# Nanobody design against a Streptomycetaceae acyl carrier protein

Target, acyl carrier protein from Streptomycetaceae: MTTSAPESTAQVVSSEEIRDMLLNLVASYLEQPVTDIRSDVKLLDYGLDSIFALTLCGDVEDEYGIEVKSTLAWDYPTIDAITGFLHEALSERV

Starting nanobody (both chains numbered sequentially): QVQLVESGGGLVQAEGSLRLSCLVSGDITNILFMGWYRQAPGKQREFVARIYRNGNPFYADSVRGRFTISKDNSKKTLYLQMGSLQPEDTAVYYCRLRSRGTYWGQGTQVTVSS

Folding the sequences together gives this model.
């Protein structure tokens, strides 16, 4: 099989860009100002439900072109944790 | 259906300015953000700037302070004001709209000569 794919995506999405996207997605779902959302607070503490979790998964998949499990927000309970997971996953895809 | 049409590209001298426009046609609801991406010859497409529904922008480090993203909802138009342009900004610039799905424009060429 061809093995040339990793070199075609030399531009790795930064943790800062991922965190900014996630903060704004969560703020949009909760209809709150992004300044009220902390990246180190558990999403369950903001009242995350299954609809939010599925919506978050879909938005992450659409933005970054990867597949994530529907349990993403429980496996990685904070925006910081999801950022770390995505940054690592996207870096390995390079 | 939804279509994005970029305009405003062209040839400009280093340190010059350009304003890109992206006209959104069609009916679209629940826009999460719109943004600009660019692709230089021999490179991958890279993020430039985005603006969320609430009006908050985010910029790539390489353009922060030089570029300004904005939108005019009444005209269904996204803008990118590019200042202090350098040869490294030479690329095809693409408009992007994210809602339930994602939409891309056809791109507009920006060439910055030294």
């Amino acid at each position: 099989m061809t093995t040339s794919a990793p070199e075609s995506t030399a531009q790795v999405v930064s943790s800062e860009e991922i965190r900014d996207m996630l903060l704004n997605l969560v703020a949009s779902y909760l209809e709150q100002p992004v300044t009220d959302i902390r990246s180190d607070v558990k999403l369950l503490d903001y009242g995350l439900d299954s609809i939010f979790a599925l919506t978050l998964c879909g938005d992450v998949e659409d933005e970054y072109g990867i597949e994530v499990k529907s349990t993403l927000a429980w496996d990685y309970p904070t925006i910081d944790a999801i950022t770390g997971f995505l940054h690592e996953a996207l870096s390995e895809r390079v | 259906q939804v279509q994005l049409v970029e305009s405003g590209g062209g040839l400009v001298q280093a340190e010059g300015s350009l304003r890109l426009s992206c006209l959104v046609s069609g009916d679209i609801t629940n826009i999460l953000f719109m943004g600009w991406y660019r692709q230089a010859p021999g490179k991958q497409r890279e993020f430039v700037a985005r603006i969320y529904r609430n009006g908050n922008p985010f910029y790539a480090d390489s353009v922060r302070g030089r570029f300004t993203i904005s939108k005019d909802n009444s005209k269904k138009t996204l803008y990118l004001q590019m200042g202090s342009l350098q040869p490294e900004d030479t690329a095809v610039y693409y408009c992007r709209l994210r809602s339930r799905g994602t939409y891309w424009g056809q791109g507009t060429q920006v060439t910055v000569s030294s």

All structures, and all judgments of whether binding rose, fell or held, were computed rather than measured.

## Step 1

Arg50 to Tyr and Arg53 to Asn, both in the binder's CDR2, ranked far worse than the start. Arg50 had formed salt bridges with target Glu17 and Asp20 and packed against Met21, whereas Arg53 only grazed target Ser28. No reliable binding pose emerged, plausibly because tyrosine cannot supply the positive charge that this acidic helix invites.

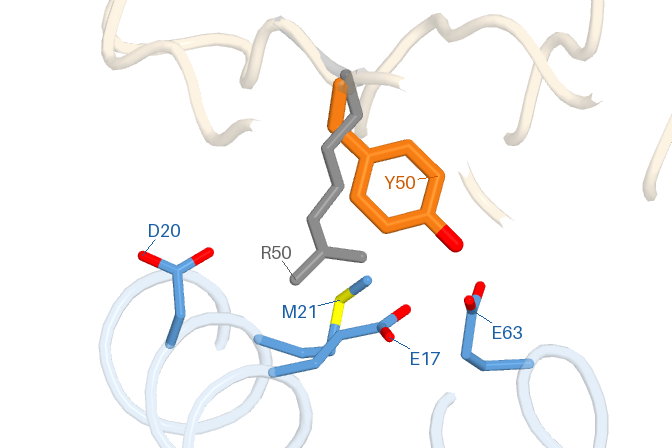
Arg50 to Tyr, overlaid on the earlier pose near target Glu17, Asp20 and Met21, with the old side chain gray, the new one orange and target residues blue. Throughout, dashed lines are the polar contacts of just the one model drawn; only those that persist from model to model count as bonds in the text.

## Step 2

Tyr52 to Leu with Phe58 to Gly also underperformed the start by a wide margin. These CDR2 rings had covered target Glu17, Asp20, Met21 and Asn24, with Tyr52 hydrogen bonding to Asp20. Removing both probably stripped away too much packing surface, and the complex became uncertain.

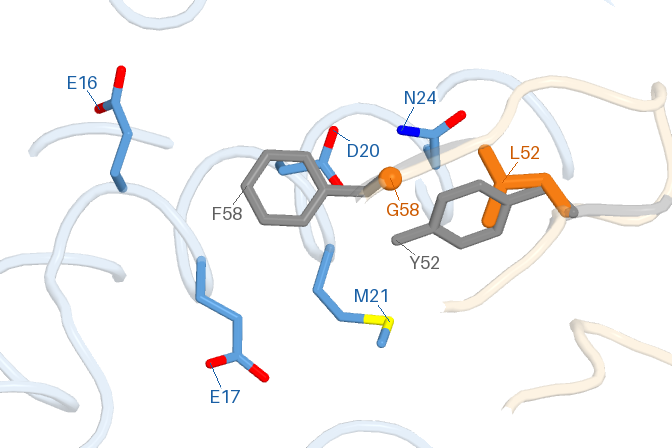
Tyr52 to Leu and Phe58 to Gly, overlaid on the earlier pose beside target Glu17, Asp20, Met21 and Asn24.

## Step 3

Arg98 to Lys, in CDR3, ranked far better and became the running best. Arginine had formed salt bridges with target Asp59 and Asp62, while lysine kept only the one to Asp59. The positive charge survived in a smaller end group, but the contacts do not explain so large a gain.

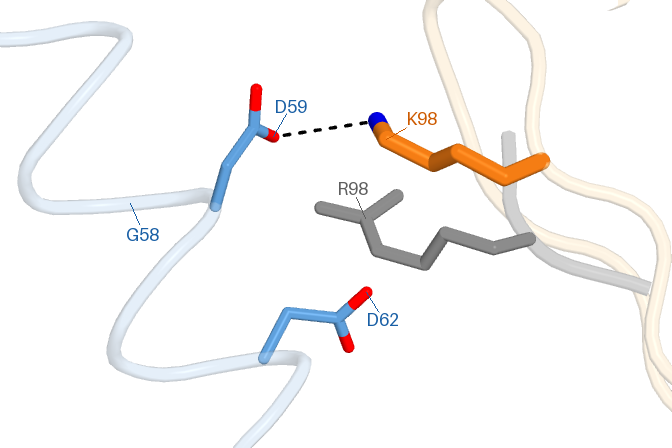
Arg98 to Lys near target Asp59 and Asp62.

## Step 4

Phe33 to Leu, Tyr52 to Arg, Phe58 to Tyr and Lys98 to Gln together ranked far below the running best. The set removed the CDR1 ring lying against target Met21, the CDR2 ring at target Asp20 and Asn24, and the charge paired with target Asp59. With no dependable pose, these losses could not be separated.

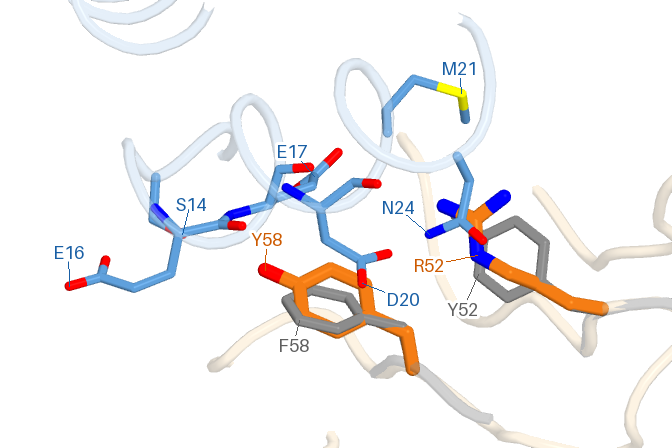
Tyr52 to Arg and Phe58 to Tyr, overlaid on the earlier pose near target Glu17, Asp20 and Asn24.

## Step 5

Arg50 to Asn with Phe58 to Tyr heavily underperformed in silico, leaving the binder's placement unresolved. Tyrosine preserved the ring that had packed against target Glu16, Glu17 and Asp20. The likelier liability was asparagine, too short and uncharged to reproduce arginine's salt bridge to Asp20.

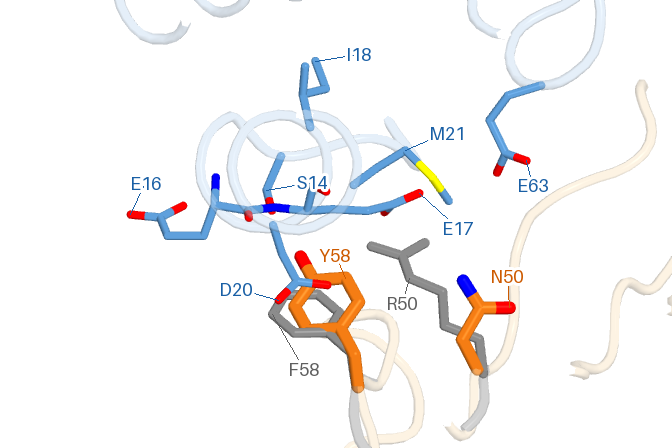
Arg50 to Asn and Phe58 to Tyr, overlaid on the earlier pose near target Glu17, Asp20 and Met21.

## Step 6

Arg50 to His, again with Phe58 to Tyr, likewise ranked far worse and gave no credible complex. Histidine is mostly neutral and lacks arginine's reach toward target Glu17 and Asp20. Binder position 50 appeared to need a long, positive side chain, although it was never changed alone.

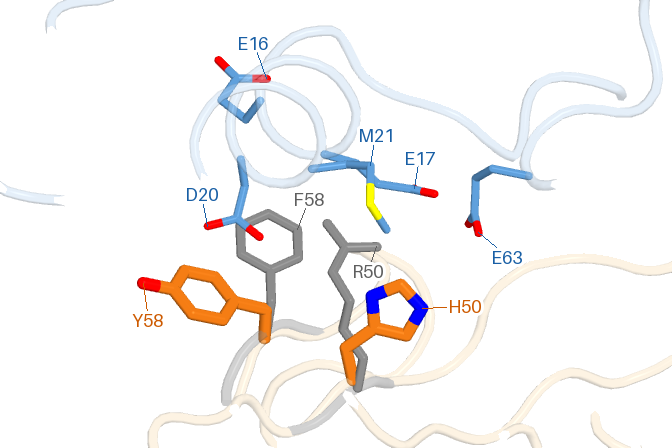
Arg50 to His and Phe58 to Tyr, overlaid on the earlier pose beside target Glu17, Asp20 and Met21.

## Step 7

Leu32 to Met in CDR1 and Arg96 to Leu in CDR3 fell far behind the running best. Leu32 had rested against target Leu25 and Ser28, and Arg96 had paired with target Asp62 and Glu63. Methionine was the milder substitution, so placing a hydrophobic leucine beside two carboxylates more likely explains why the pose became unreliable.

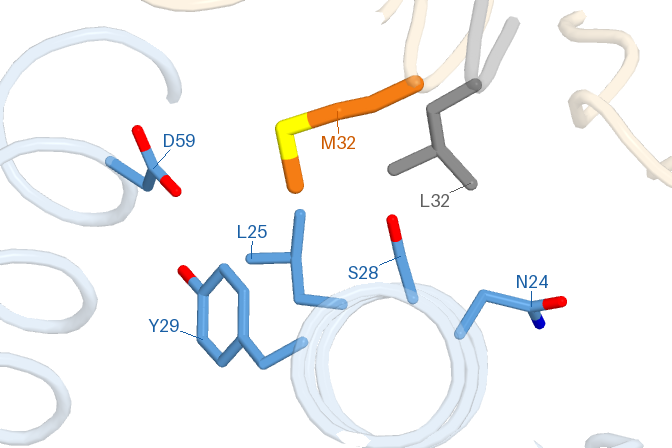
Leu32 to Met near target Asn24, Leu25 and Ser28.

## Step 8

Leu32 to Ala alone ranked worse, so the step 3 design remained the running best. The smaller side chain packed against target Asn24 and Leu25 instead of Leu25 and Ser28, and the binder shifted. Its Asn30 reached target Glu31, and its Phe33 gained Leu25 and Glu63. However, binder Phe47 and Arg50 lost their respective packing and backbone hydrogen bond with target Glu17, and Arg50 lost its Asp20 salt bridge, which may have outweighed the gains.

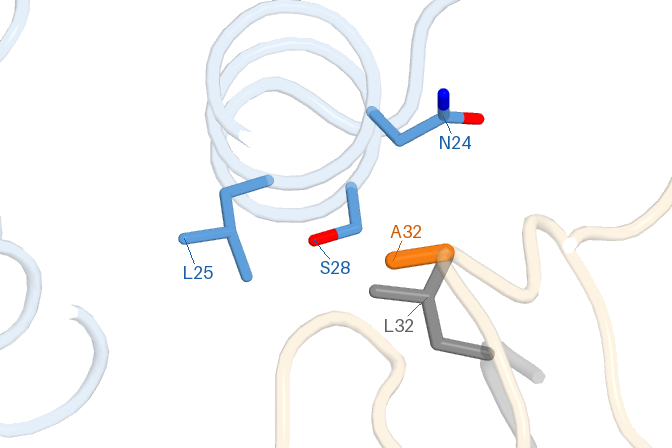
Leu32 to Ala beside target Asn24, Leu25 and Ser28.

## Step 9

Phe33 to Trp with Thr102 to Gln ranked far worse. Binder Phe33 had packed against target Met21, while Thr102 in CDR3 only brushed target Asp62. The bulkier indole may have crowded the methionine, but no trustworthy pose was available to confirm this.

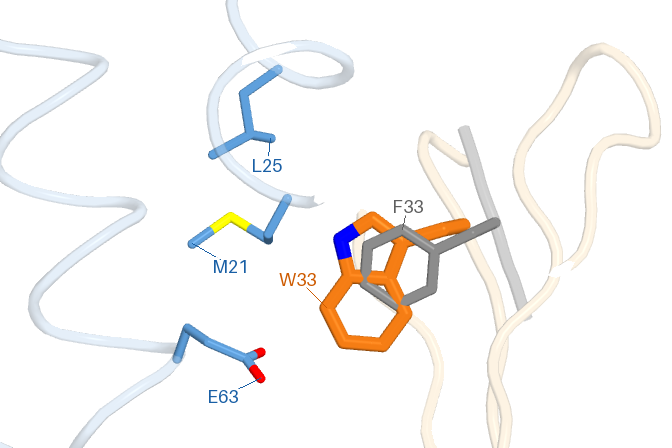
Phe33 to Trp near target Met21, Leu25 and Glu63.

## Step 10

Leu32 to Ala combined with Arg53 to Asn outperformed the running best, and both were carried forward. Ala32 again packed against target Asn24 and Leu25, and the binder shifted with the same losses as in step 8. This time the backbone of binder Asn30 hydrogen bonded to target Ser28, its packing against Glu31 returned, and binder Tyr52 hydrogen bonded to target Glu17.

Only Asn53 distinguished this design from step 8, so it turned the outcome in the Ala32 background. Arg53 had made no stable contact and Asn53 merely skimmed target Asn24, suggesting an indirect effect on how the loops settled.

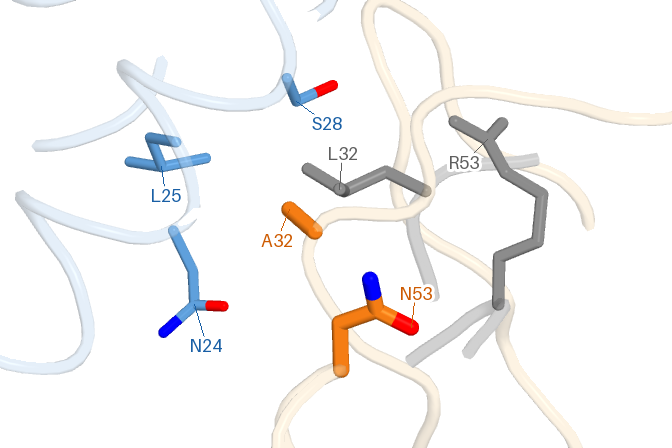
Leu32 to Ala and Arg53 to Asn near target Asn24, Leu25 and Ser28.

## Step 11

Ala32 to Val, Tyr52 to Arg, Asn53 to Thr and Asn56 to His ranked far below the new running best. Binder Tyr52 had spanned target Glu17, Asp20, Met21 and Asn24, and Asn56 had hydrogen bonded to Asp20. Arginine's favorable charge may not have compensated for the missing ring, though any of the four substitutions could have unsettled the pose.

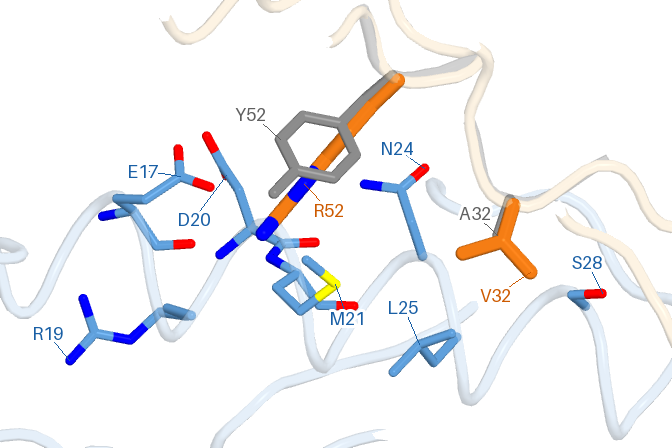
Tyr52 to Arg and Ala32 to Val, overlaid on the earlier pose near target Asp20, Met21, Asn24 and Leu25.

## Step 12

Phe33 to Leu, Tyr59 to Ser, Arg96 to Tyr and Arg100 to Glu underperformed badly, without a convincing pose. The original residues had contacted target Met21, Gln11, Glu63 and Phe52, respectively. Tyr59 had used its backbone, which serine retains. Losing the Glu63 salt bridge and reversing a CDR3 charge against an acidic target seemed more damaging.

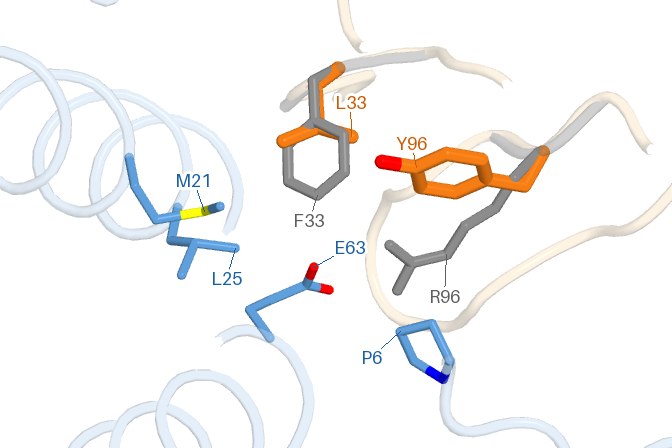
Phe33 to Leu and Arg96 to Tyr, overlaid on the earlier pose near target Met21, Leu25 and Glu63.

## Step 13

Asn30 to Asp, Tyr52 to Ile, Asn56 to Asp and Thr102 to Ser ranked far worse. Binder Asn30 had lain against target Glu31 and Asn56 had bonded to target Asp20, so both new aspartates risked repulsion. Isoleucine also removed the ring over target Met21, and the binder could no longer be placed with confidence.

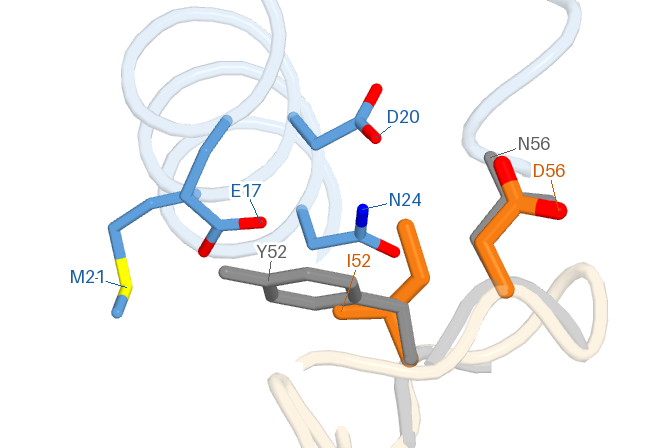
Tyr52 to Ile and Asn56 to Asp, overlaid on the earlier pose beside target Asp20, Met21 and Asn24.

## Step 14

Asn30 to Leu, Arg96 to Trp, Lys98 to Leu and Arg100 to Ile trailed the running best by a large margin and left the complex ill defined. Three positive CDR3 charges disappeared, including the partners of target Glu63 and Asp59. Hydrophobic replacements would probably have covered those carboxylates without satisfying them.

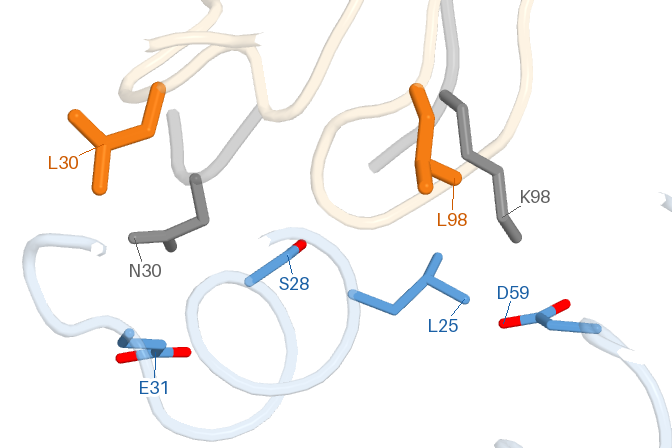
Asn30 to Leu and Lys98 to Leu, overlaid on the earlier pose near target Ser28, Glu31 and Asp59.

## Step 15

Phe33 to Glu, Tyr52 to Ala, Asn54 to Ser and Arg100 to Asp also ranked far worse. Binder Asn54 had been peripheral, but the other substitutions removed two rings from target Met21 and an arginine from target Phe52, while adding two negative charges. Poorer packing and repulsion could both account for the lack of a reliable pose.

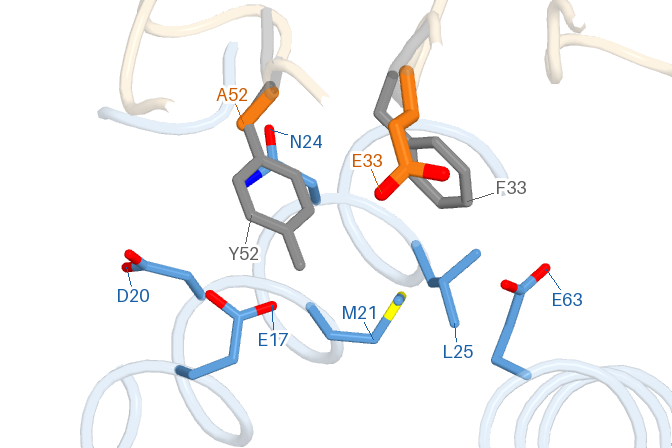
Phe33 to Glu and Tyr52 to Ala, overlaid on the earlier pose near target Asp20, Met21 and Glu63.

## Step 16

Ile28 to Val, Tyr52 to Phe, Pro57 to Ile and Phe58 to Tyr outperformed the running best and were all kept. Binder Phe52 gave up the hydrogen bond and packing with target Glu17 but stayed against Asp20, Met21 and Asn24. Tyr58 still packed against Glu17 and added packing and a hydrogen bond with Asp20. Binder Arg50 also gained a salt bridge to target Glu63, and Arg100 reached target Glu31.

Positions 28 and 57 made no lasting contact before or after, and no single substitution could be credited. Still, the tolerance of Tyr58 here pointed toward the accompanying substitutions as the problem in steps 4 to 6.

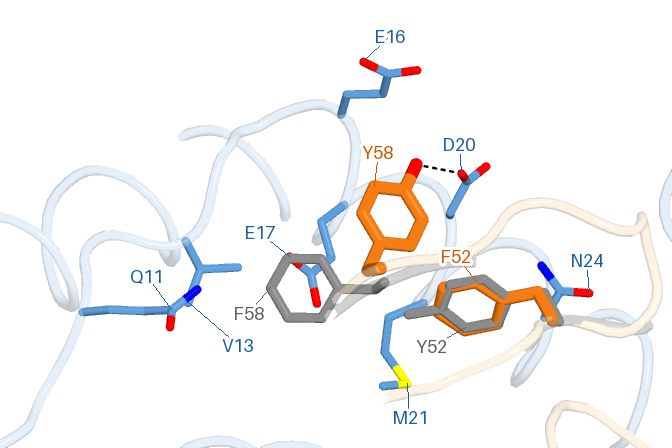
Tyr52 to Phe and Phe58 to Tyr near target Glu17, Asp20, Met21 and Asn24.

## Final design and what the predictions favor

The step 16 design was the best overall, ranking far better than the start with a confidently predicted interface.

Final nanobody: QVQLVESGGGLVQAEGSLRLSCLVSGDVTNIAFMGWYRQAPGKQREFVARIFNNGNIYYADSVRGRFTISKDNSKKTLYLQMGSLQPEDTAVYYCRLKSRGTYWGQGTQVTVSS

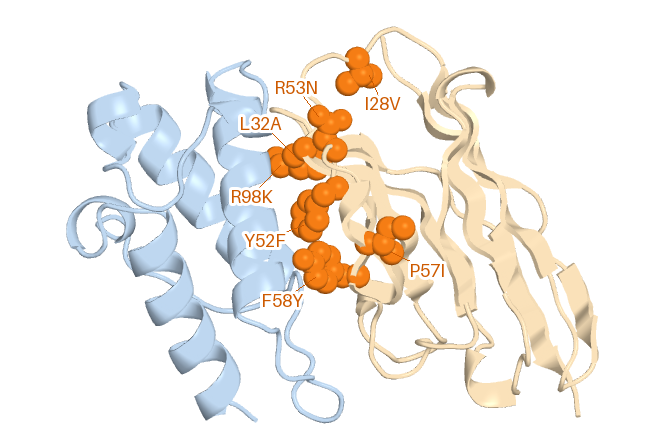
The final complex, with the target pale blue, the binder pale orange and side chains that differ from the start as orange spheres.

The predictions favor positive side chains facing the target's acids: binder Arg50 at target Glu17 and Glu63, Arg96 at Glu63, Lys98 at Asp59, and Arg100 at Glu31, where it also packs against Tyr29 and Phe52. Lysine over arginine at position 98 was the clearest single gain.

They also favor aromatic rings along the helix carrying target Met21, with binder Phe33 and Phe52 against the methionine and Tyr58 against Glu17 and Asp20. Neutral polar groups complete the site: binder Asn56 and Tyr58 bond to target Asp20, framework Tyr37 to Glu63, and the Asn30 backbone to Ser28. A small Ala32 against target Asn24 and Leu25 was favored only together with Asn53.

The changes to avoid are neutralizing the charges at binder positions 50, 96, 98 and 100, adding acids near the target's carboxylates, removing the rings at 33, 52 and 58, and enlarging Phe33. These warnings come from combined substitutions, so each is an inference about predicted binding.